# Side chains at a nanobody's interface with an HNH endonuclease

The target was a bacterial HNH endonuclease: MRTKNAKAISAAEGRYLAMVKRMPCAVCSKPATEAEPSEAHHIEQGLHFTAIPLCDDCHRGSFNGIHGQRRIWSVLKKTELSCLNETIRALQS

The starting nanobody, numbered sequentially rather than by an antibody scheme, was: EVQLLESGGGEVQPGGSLRLSCAASGFTFIPPLMSWYRQAPGKQREWVSTIIGDSFTFYAESVKGRFTISRDNAKNTLYLQMSSLRAEDTAVYYCATNKDTGRIYYADDYDYWGQGTLVTVKP

In silico complex, binder last:
Amino acid sequence: MRTKNAKAISAAEGRYLAMVKRMPCAVCSKPATEAEPSEAHHIEQGLHFTAIPLCDDCHRGSFNGIHGQRRIWSVLKKTELSCLNETIRALQS
Amino acid sequence: EVQLLESGGGEVQPGGSLRLSCAASGFTFIPPLMSWYRQAPGKQREWVSTIIGDSFTFYAESVKGRFTISRDNAKNTLYLQMSSLRAEDTAVYYCATNKDTGRIYYADDYDYWGQGTLVTVKP
């Protein structure tokens, strides 16, 4: 459903986002389930092909989240771009 | 050559406890990520828990609060302390790890798996 002021998500972008939400977390590999899908984190807002799959802790957790202290990201030496690369790699299997 | 060997499985009553071990050998350095999976007969392999480094722990909702993952890097051994066991925890338990933590891993993508150890929770 589209609001008056929002850009429409294309069919291709919608398919990509749906696939991302079914993927394991790009940082810790926590599996996605229907009850607990991965969150689609946009590296750049509005650019839907920059979305990467993150569990709630790696996305928004105060210690581990990309929006928090990023502790697990640092330990695993992961960046948003390295996670996007691996997201694309996994989808090309 | 990298090898993983699980032990500690057995029969237990509901509400009981078991500690599983996974001895890792053949690594030239400590694997940064290790996981436990389980598979009940006729079901898909199910993620149980992951440890990253020595303190970043993650659990399936079904085991949270009952199972504790840990590791001893000096012994290169992964542990799963299971308590308050239920009939639905009956499964073969596997440990798994990867060469490279940069990838996104689905359950069937791990590079190294153990042979499994059977946990049976009696009705």

None of these binders was made or assayed; all structures and binding effects are predictions.

## The CDR2 surface and CDR3 around position 106

The first variant combined T50L and F58M in CDR2 and was predicted to bind worse than the starting design. T50 had only grazed target C28, while the F58 ring lay against target C28 and D57. A flexible methionine may have replaced that flat surface poorly, but the variant could not be placed reliably. The starting sequence remained the working design.

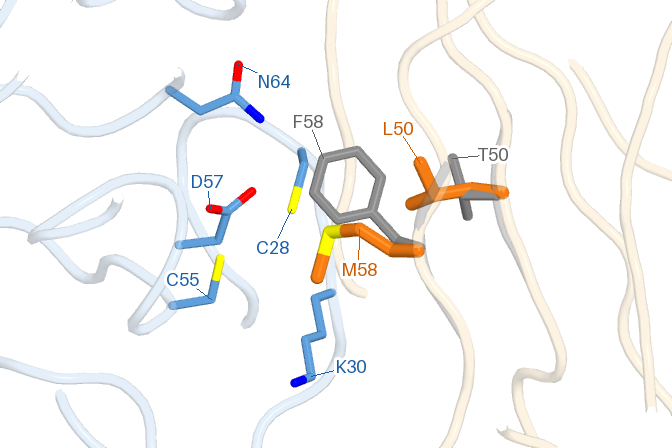
F58M and T50L laid onto the earlier pose, with old side chains gray, new ones orange and target residues, including C28 and D57, blue. Here and below, any dashes link polar atoms that lie close in one sampled model; the text follows the consensus of the predictions, so the two can differ.

With G102S and Y106N in CDR3, predicted affinity fell. G102 had skimmed target K78 and E86, and Y106 had rested on target P24. Aromatic rings pair well with proline, which small, polar asparagine may have failed to cover, although the new contacts were uncertain.

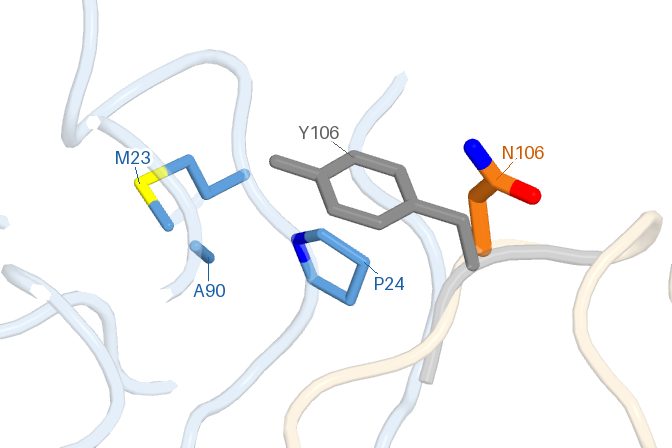
Y106N beside target M23, P24 and A90.

Pairing G102R with Y106N was also disfavored by the calculation. Arginine could in principle attract target E86 or repel target K78, but no dependable structure showed either. The shared Y106N was a plausible cause, though both variants also gave up a flexible glycine.

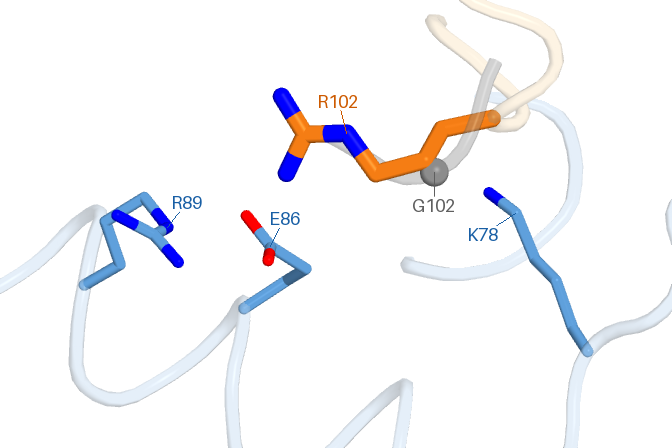
G102R laid onto the earlier pose, near target K78, E86 and R89.

R103K with Y106W was inferior by the score. Lysine preserved the charge of R103, which had brushed target S29, K78 and E86, and tryptophan enlarged the ring that had met target P24. The binding geometry became uncertain, leaving the cost of these conservative substitutions unexplained.

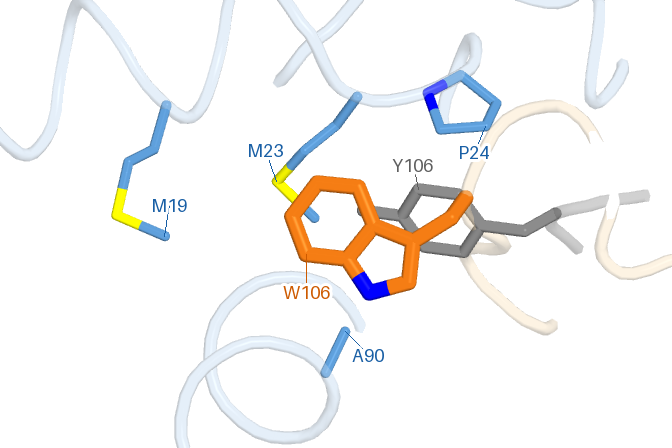
Y106W with target M19, M23, P24 and A90.

T50A and Y106D together lowered predicted affinity. Alanine shortened a side chain at the fringe of target C28, and aspartate replaced the ring on target P24. A charge probably suited that nonpolar spot badly, though the modelled complex was too doubtful to tell.

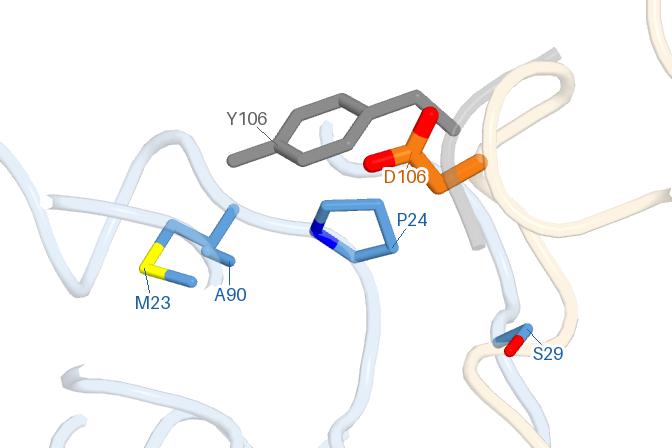
Y106D laid onto the earlier pose, near target M23 and P24.

The variant carrying F56Y and Y106W was predicted to bind worse. In CDR2, F56 had nestled among target N64, R71, I72 and V75. An added hydroxyl there, or extra bulk at binder position 106, may have been hard to accommodate, but no reliable arrangement emerged.

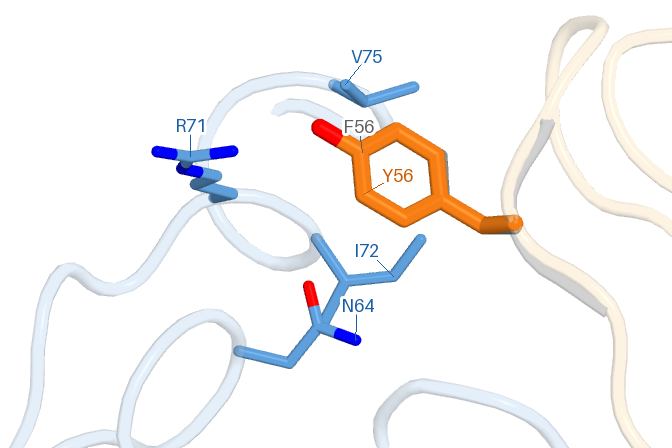
F56Y among target N64, R71, I72 and V75.

## CDR1 and its neighboring loops

P32L in CDR1 and S55E in CDR2 raised predicted affinity sharply. P32 had made no lasting contact, whereas leucine reached L76 on a target helix. Neither serine nor glutamate at position 55 engaged the target steadily. The new hydrophobic contact is the likelier explanation, though the substitutions were never separated.

Elsewhere, I52 lost its contact with target I72, T101 lost its contact with target L76, and R103 came near the similarly charged target R89. Both substitutions entered the working design.

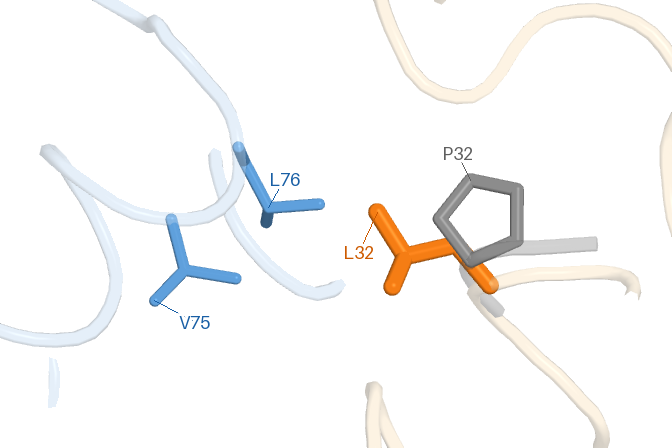
P32L next to target V75 and L76.

T101F and R103D in CDR3 were strongly disfavored by the calculation. T101 had formed a backbone hydrogen bond with target K78. Aspartate might have relieved repulsion from target R89, but acidic target E86 was also nearby, and phenylalanine may have crowded the loop. The structure was too uncertain to decide.

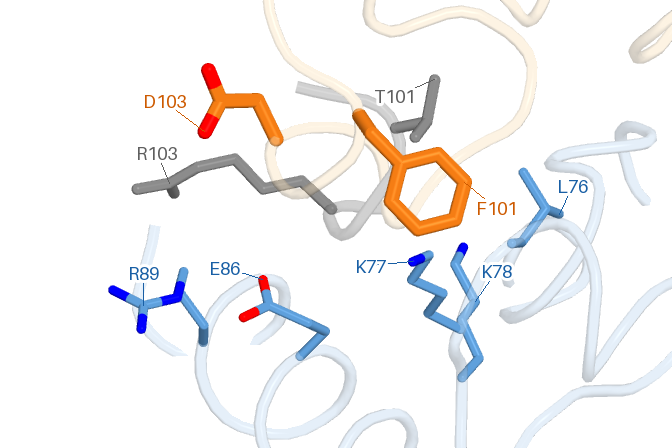
T101F and R103D laid onto the earlier pose, near target K78, E86 and R89.

Predicted affinity fell steeply with L32S and I104R. L32 had touched target L76, and I104 in CDR3 had fitted against target P24, A26, E86 and T87. No trustworthy placement was found, plausibly because two hydrophobic contacts had been handed to polar or charged side chains.

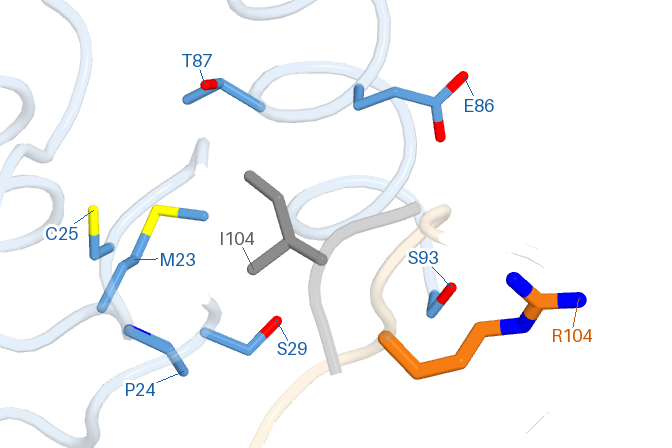
I104R laid onto the earlier pose, near target P24, E86 and T87.

T50I plus F56M was far inferior by the score. Isoleucine removed a hydroxyl near target C28, and methionine replaced the ring beside target N64 and I72. Hydrophobic character alone was apparently insufficient, although the new contacts could not be assigned.

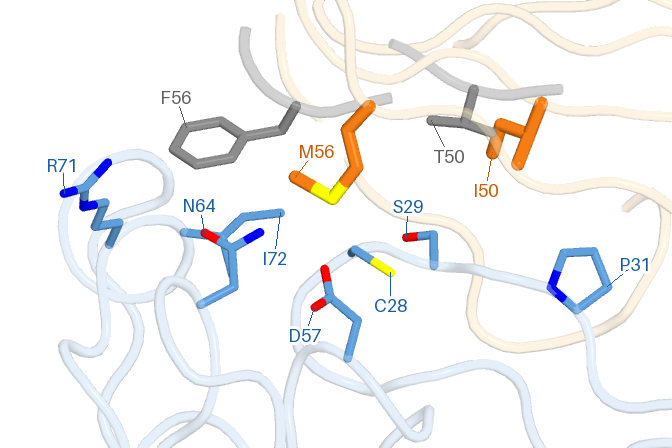
F56M and T50I with target C28, N64, R71 and I72.

The combination of I104T and Y106L was predicted to bind much worse. Both original residues had leaned on target P24, with Y106 also reaching target M23 in this working design. Smaller side chains may have covered that patch incompletely, but their placement was unresolved.

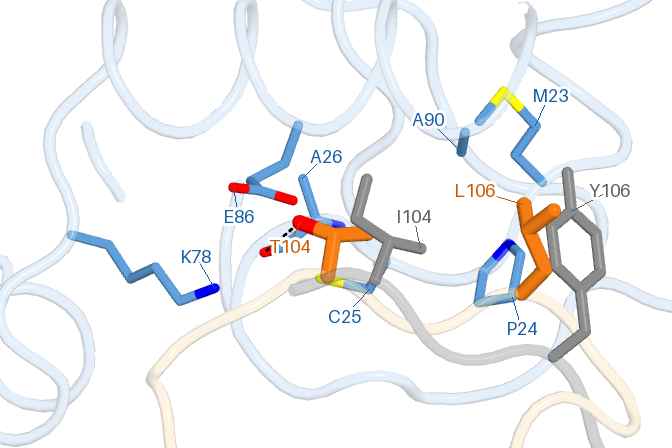
I104T and Y106L around target M23, P24 and A26.

## Around the target's C28–K30 loop

F58I in CDR2 and Y105L in CDR3 were strongly favored by the calculation, and both were carried forward. F58 had by now been contacting target C28, D57, C58 and I72; the smaller isoleucine met target C28 and K30. L105 kept tyrosine's backbone hydrogen bond to target S29.

Their neighbors adjusted too. I52 regained target I72, F56 traded target R71 and V75 for C28, and R103 no longer sat close to target R89. Better packing or reduced repulsion could account for the gain.

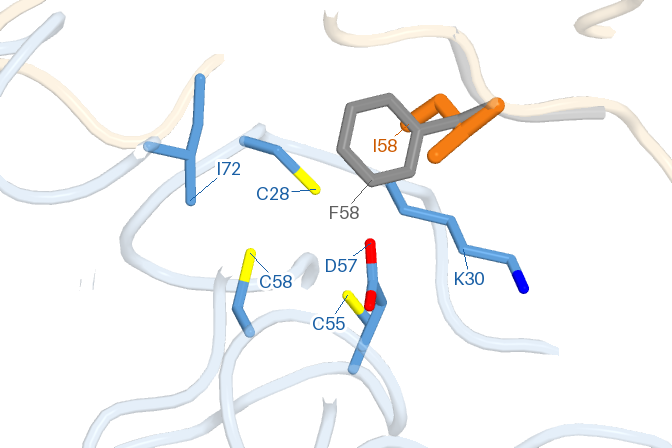
F58I with target C28, K30, D57 and I72.

With L32R and L105F, predicted affinity dropped markedly. R32 exchanged the contact with target L76 for a hydrogen bond to the backbone of target V75, and lay against positively charged target K77. F105 lost the bond to target S29 and spread across target M23, P24, A26, E86, T87 and A90. Those new contacts apparently could not offset the repulsion and lost interactions.

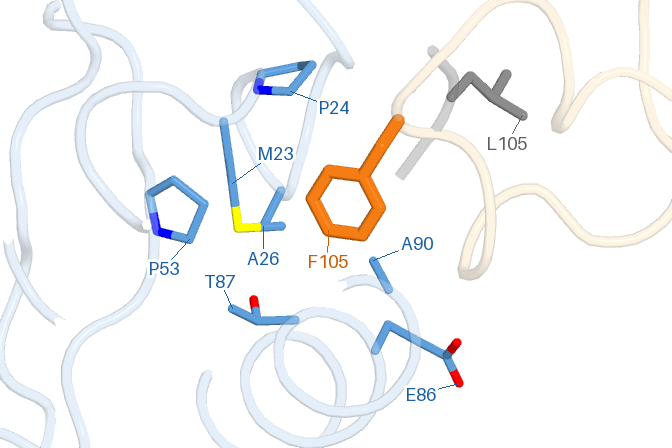
L105F among target M23, P24, A26, E86, T87 and A90.

A double tryptophan variant, I104W with Y106W, was heavily disfavored by the calculation. I104 and Y106 had shared the surface around target P24, where two bulky indole rings may not have fitted. No credible binding arrangement was available to check this.

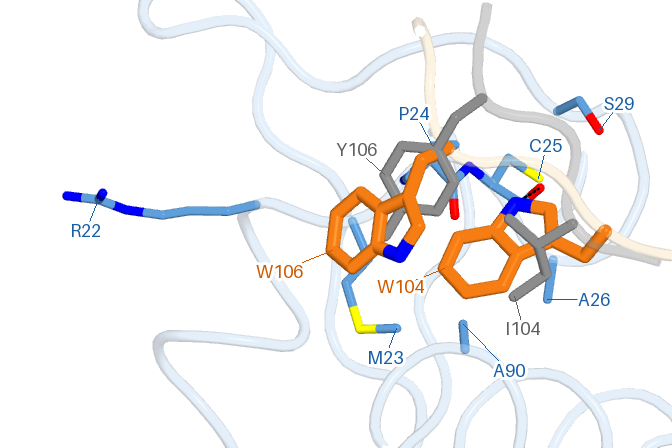
I104W and Y106W near target M23, P24 and A26.

I58F with R103K left predicted affinity about the same, and the working design was kept. F58 recovered its former contacts with target D57, C58 and I72, while K103, like arginine, stayed at the margin. Position 58 therefore seemed to accept either hydrophobic residue. This hints that Y105L mattered more to the earlier gain, though R103K clouds the comparison.

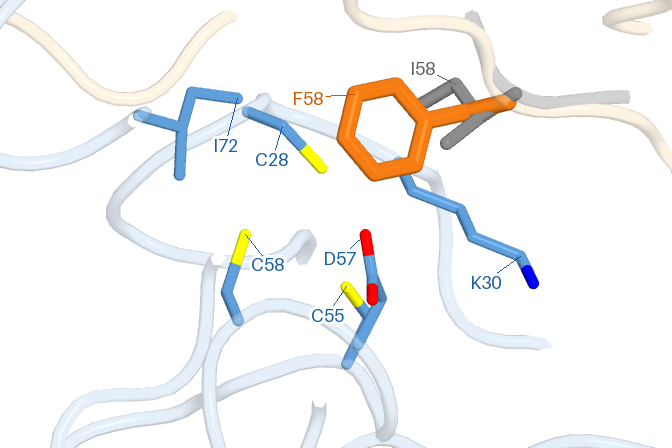
I58F with target C28, D57, C58 and I72.

## Along the target helix at I72 and L76

L32Y and I52S gave a variant predicted to bind far worse. In CDR2, I52 had bridged target C28, I72 and L76, sharing the last with L32. Serine probably could not fill that space, and tyrosine may have fitted less neatly than leucine, but the variant's position was uncertain.

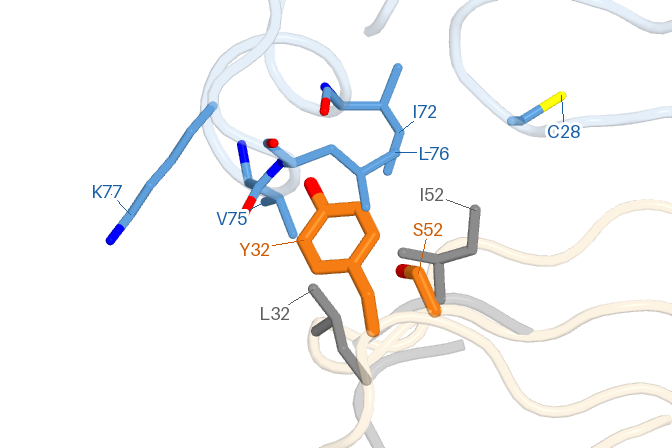
I52S and L32Y laid onto the earlier pose, near target C28, I72 and L76.

F56M together with Y106N was inferior by the score. F56 had contacted target C28, C58, N64 and I72; methionine retained only I72 of these and shifted toward target R71 and V75. N106 still touched target P24. Losing either aromatic face could have loosened the fit.

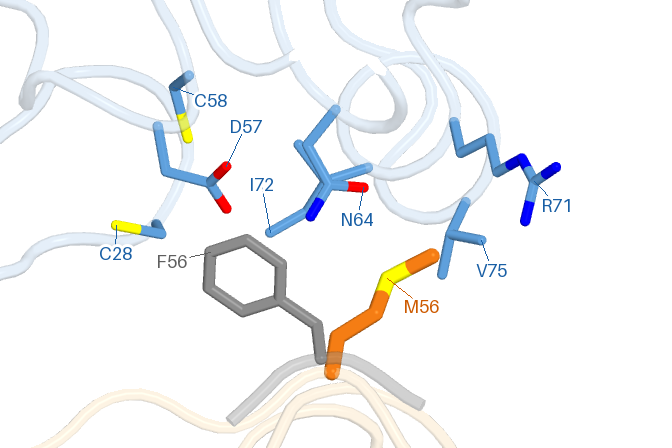
F56M with target C28, N64, R71, I72 and V75.

F56S and T101E produced a large fall in predicted affinity. S56 reached only target I72, while E101 kept the backbone hydrogen bond to target K78 and added contact with target L76. The space vacated by the ring is the more evident explanation, though the new charge may have contributed.

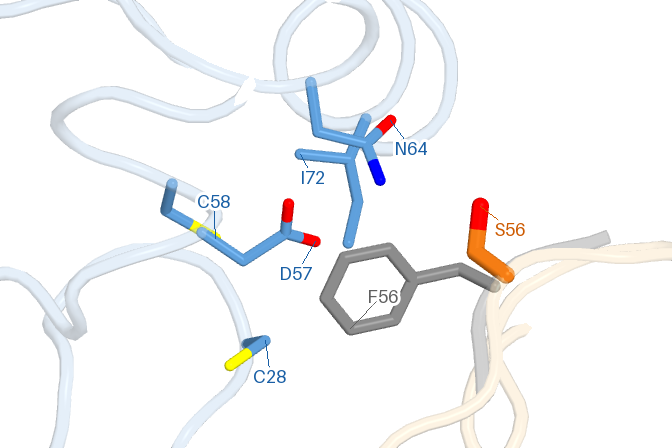
F56S with target C28, C58, N64 and I72.

## The interface as a whole

The best design carried P32L, S55E, F58I and Y105L, and was predicted to bind far better than the start, with a confidently modelled interface: EVQLLESGGGEVQPGGSLRLSCAASGFTFIPLLMSWYRQAPGKQREWVSTIIGDEFTIYAESVKGRFTISRDNAKNTLYLQMSSLRAEDTAVYYCATNKDTGRILYADDYDYWGQGTLVTVKP

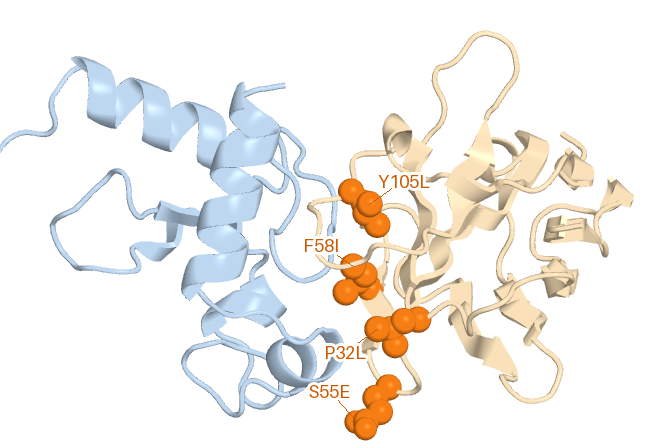
The final complex, with the target pale blue, the binder pale orange and P32L, S55E, F58I and Y105L as orange spheres.

The predictions favor hydrophobic coverage of target C28, I72 and L76. On the binder, that means leucine at 32, isoleucine at 52, phenylalanine at 56, and isoleucine or phenylalanine at 58, with framework W47 against target K30 and P31. In CDR3, they favor I104 and Y106 around target P24, supported by backbone hydrogen bonds from T101 to target K78 and from L105 to target S29.

They argue against small polar residues at the hydrophobic positions, arginine at binder position 32 or 104, and tryptophan at 104 or 106. Every variant that replaced F56, I104 or Y106 was disfavored. Because substitutions always came in pairs, these preferences for individual positions remain inferences.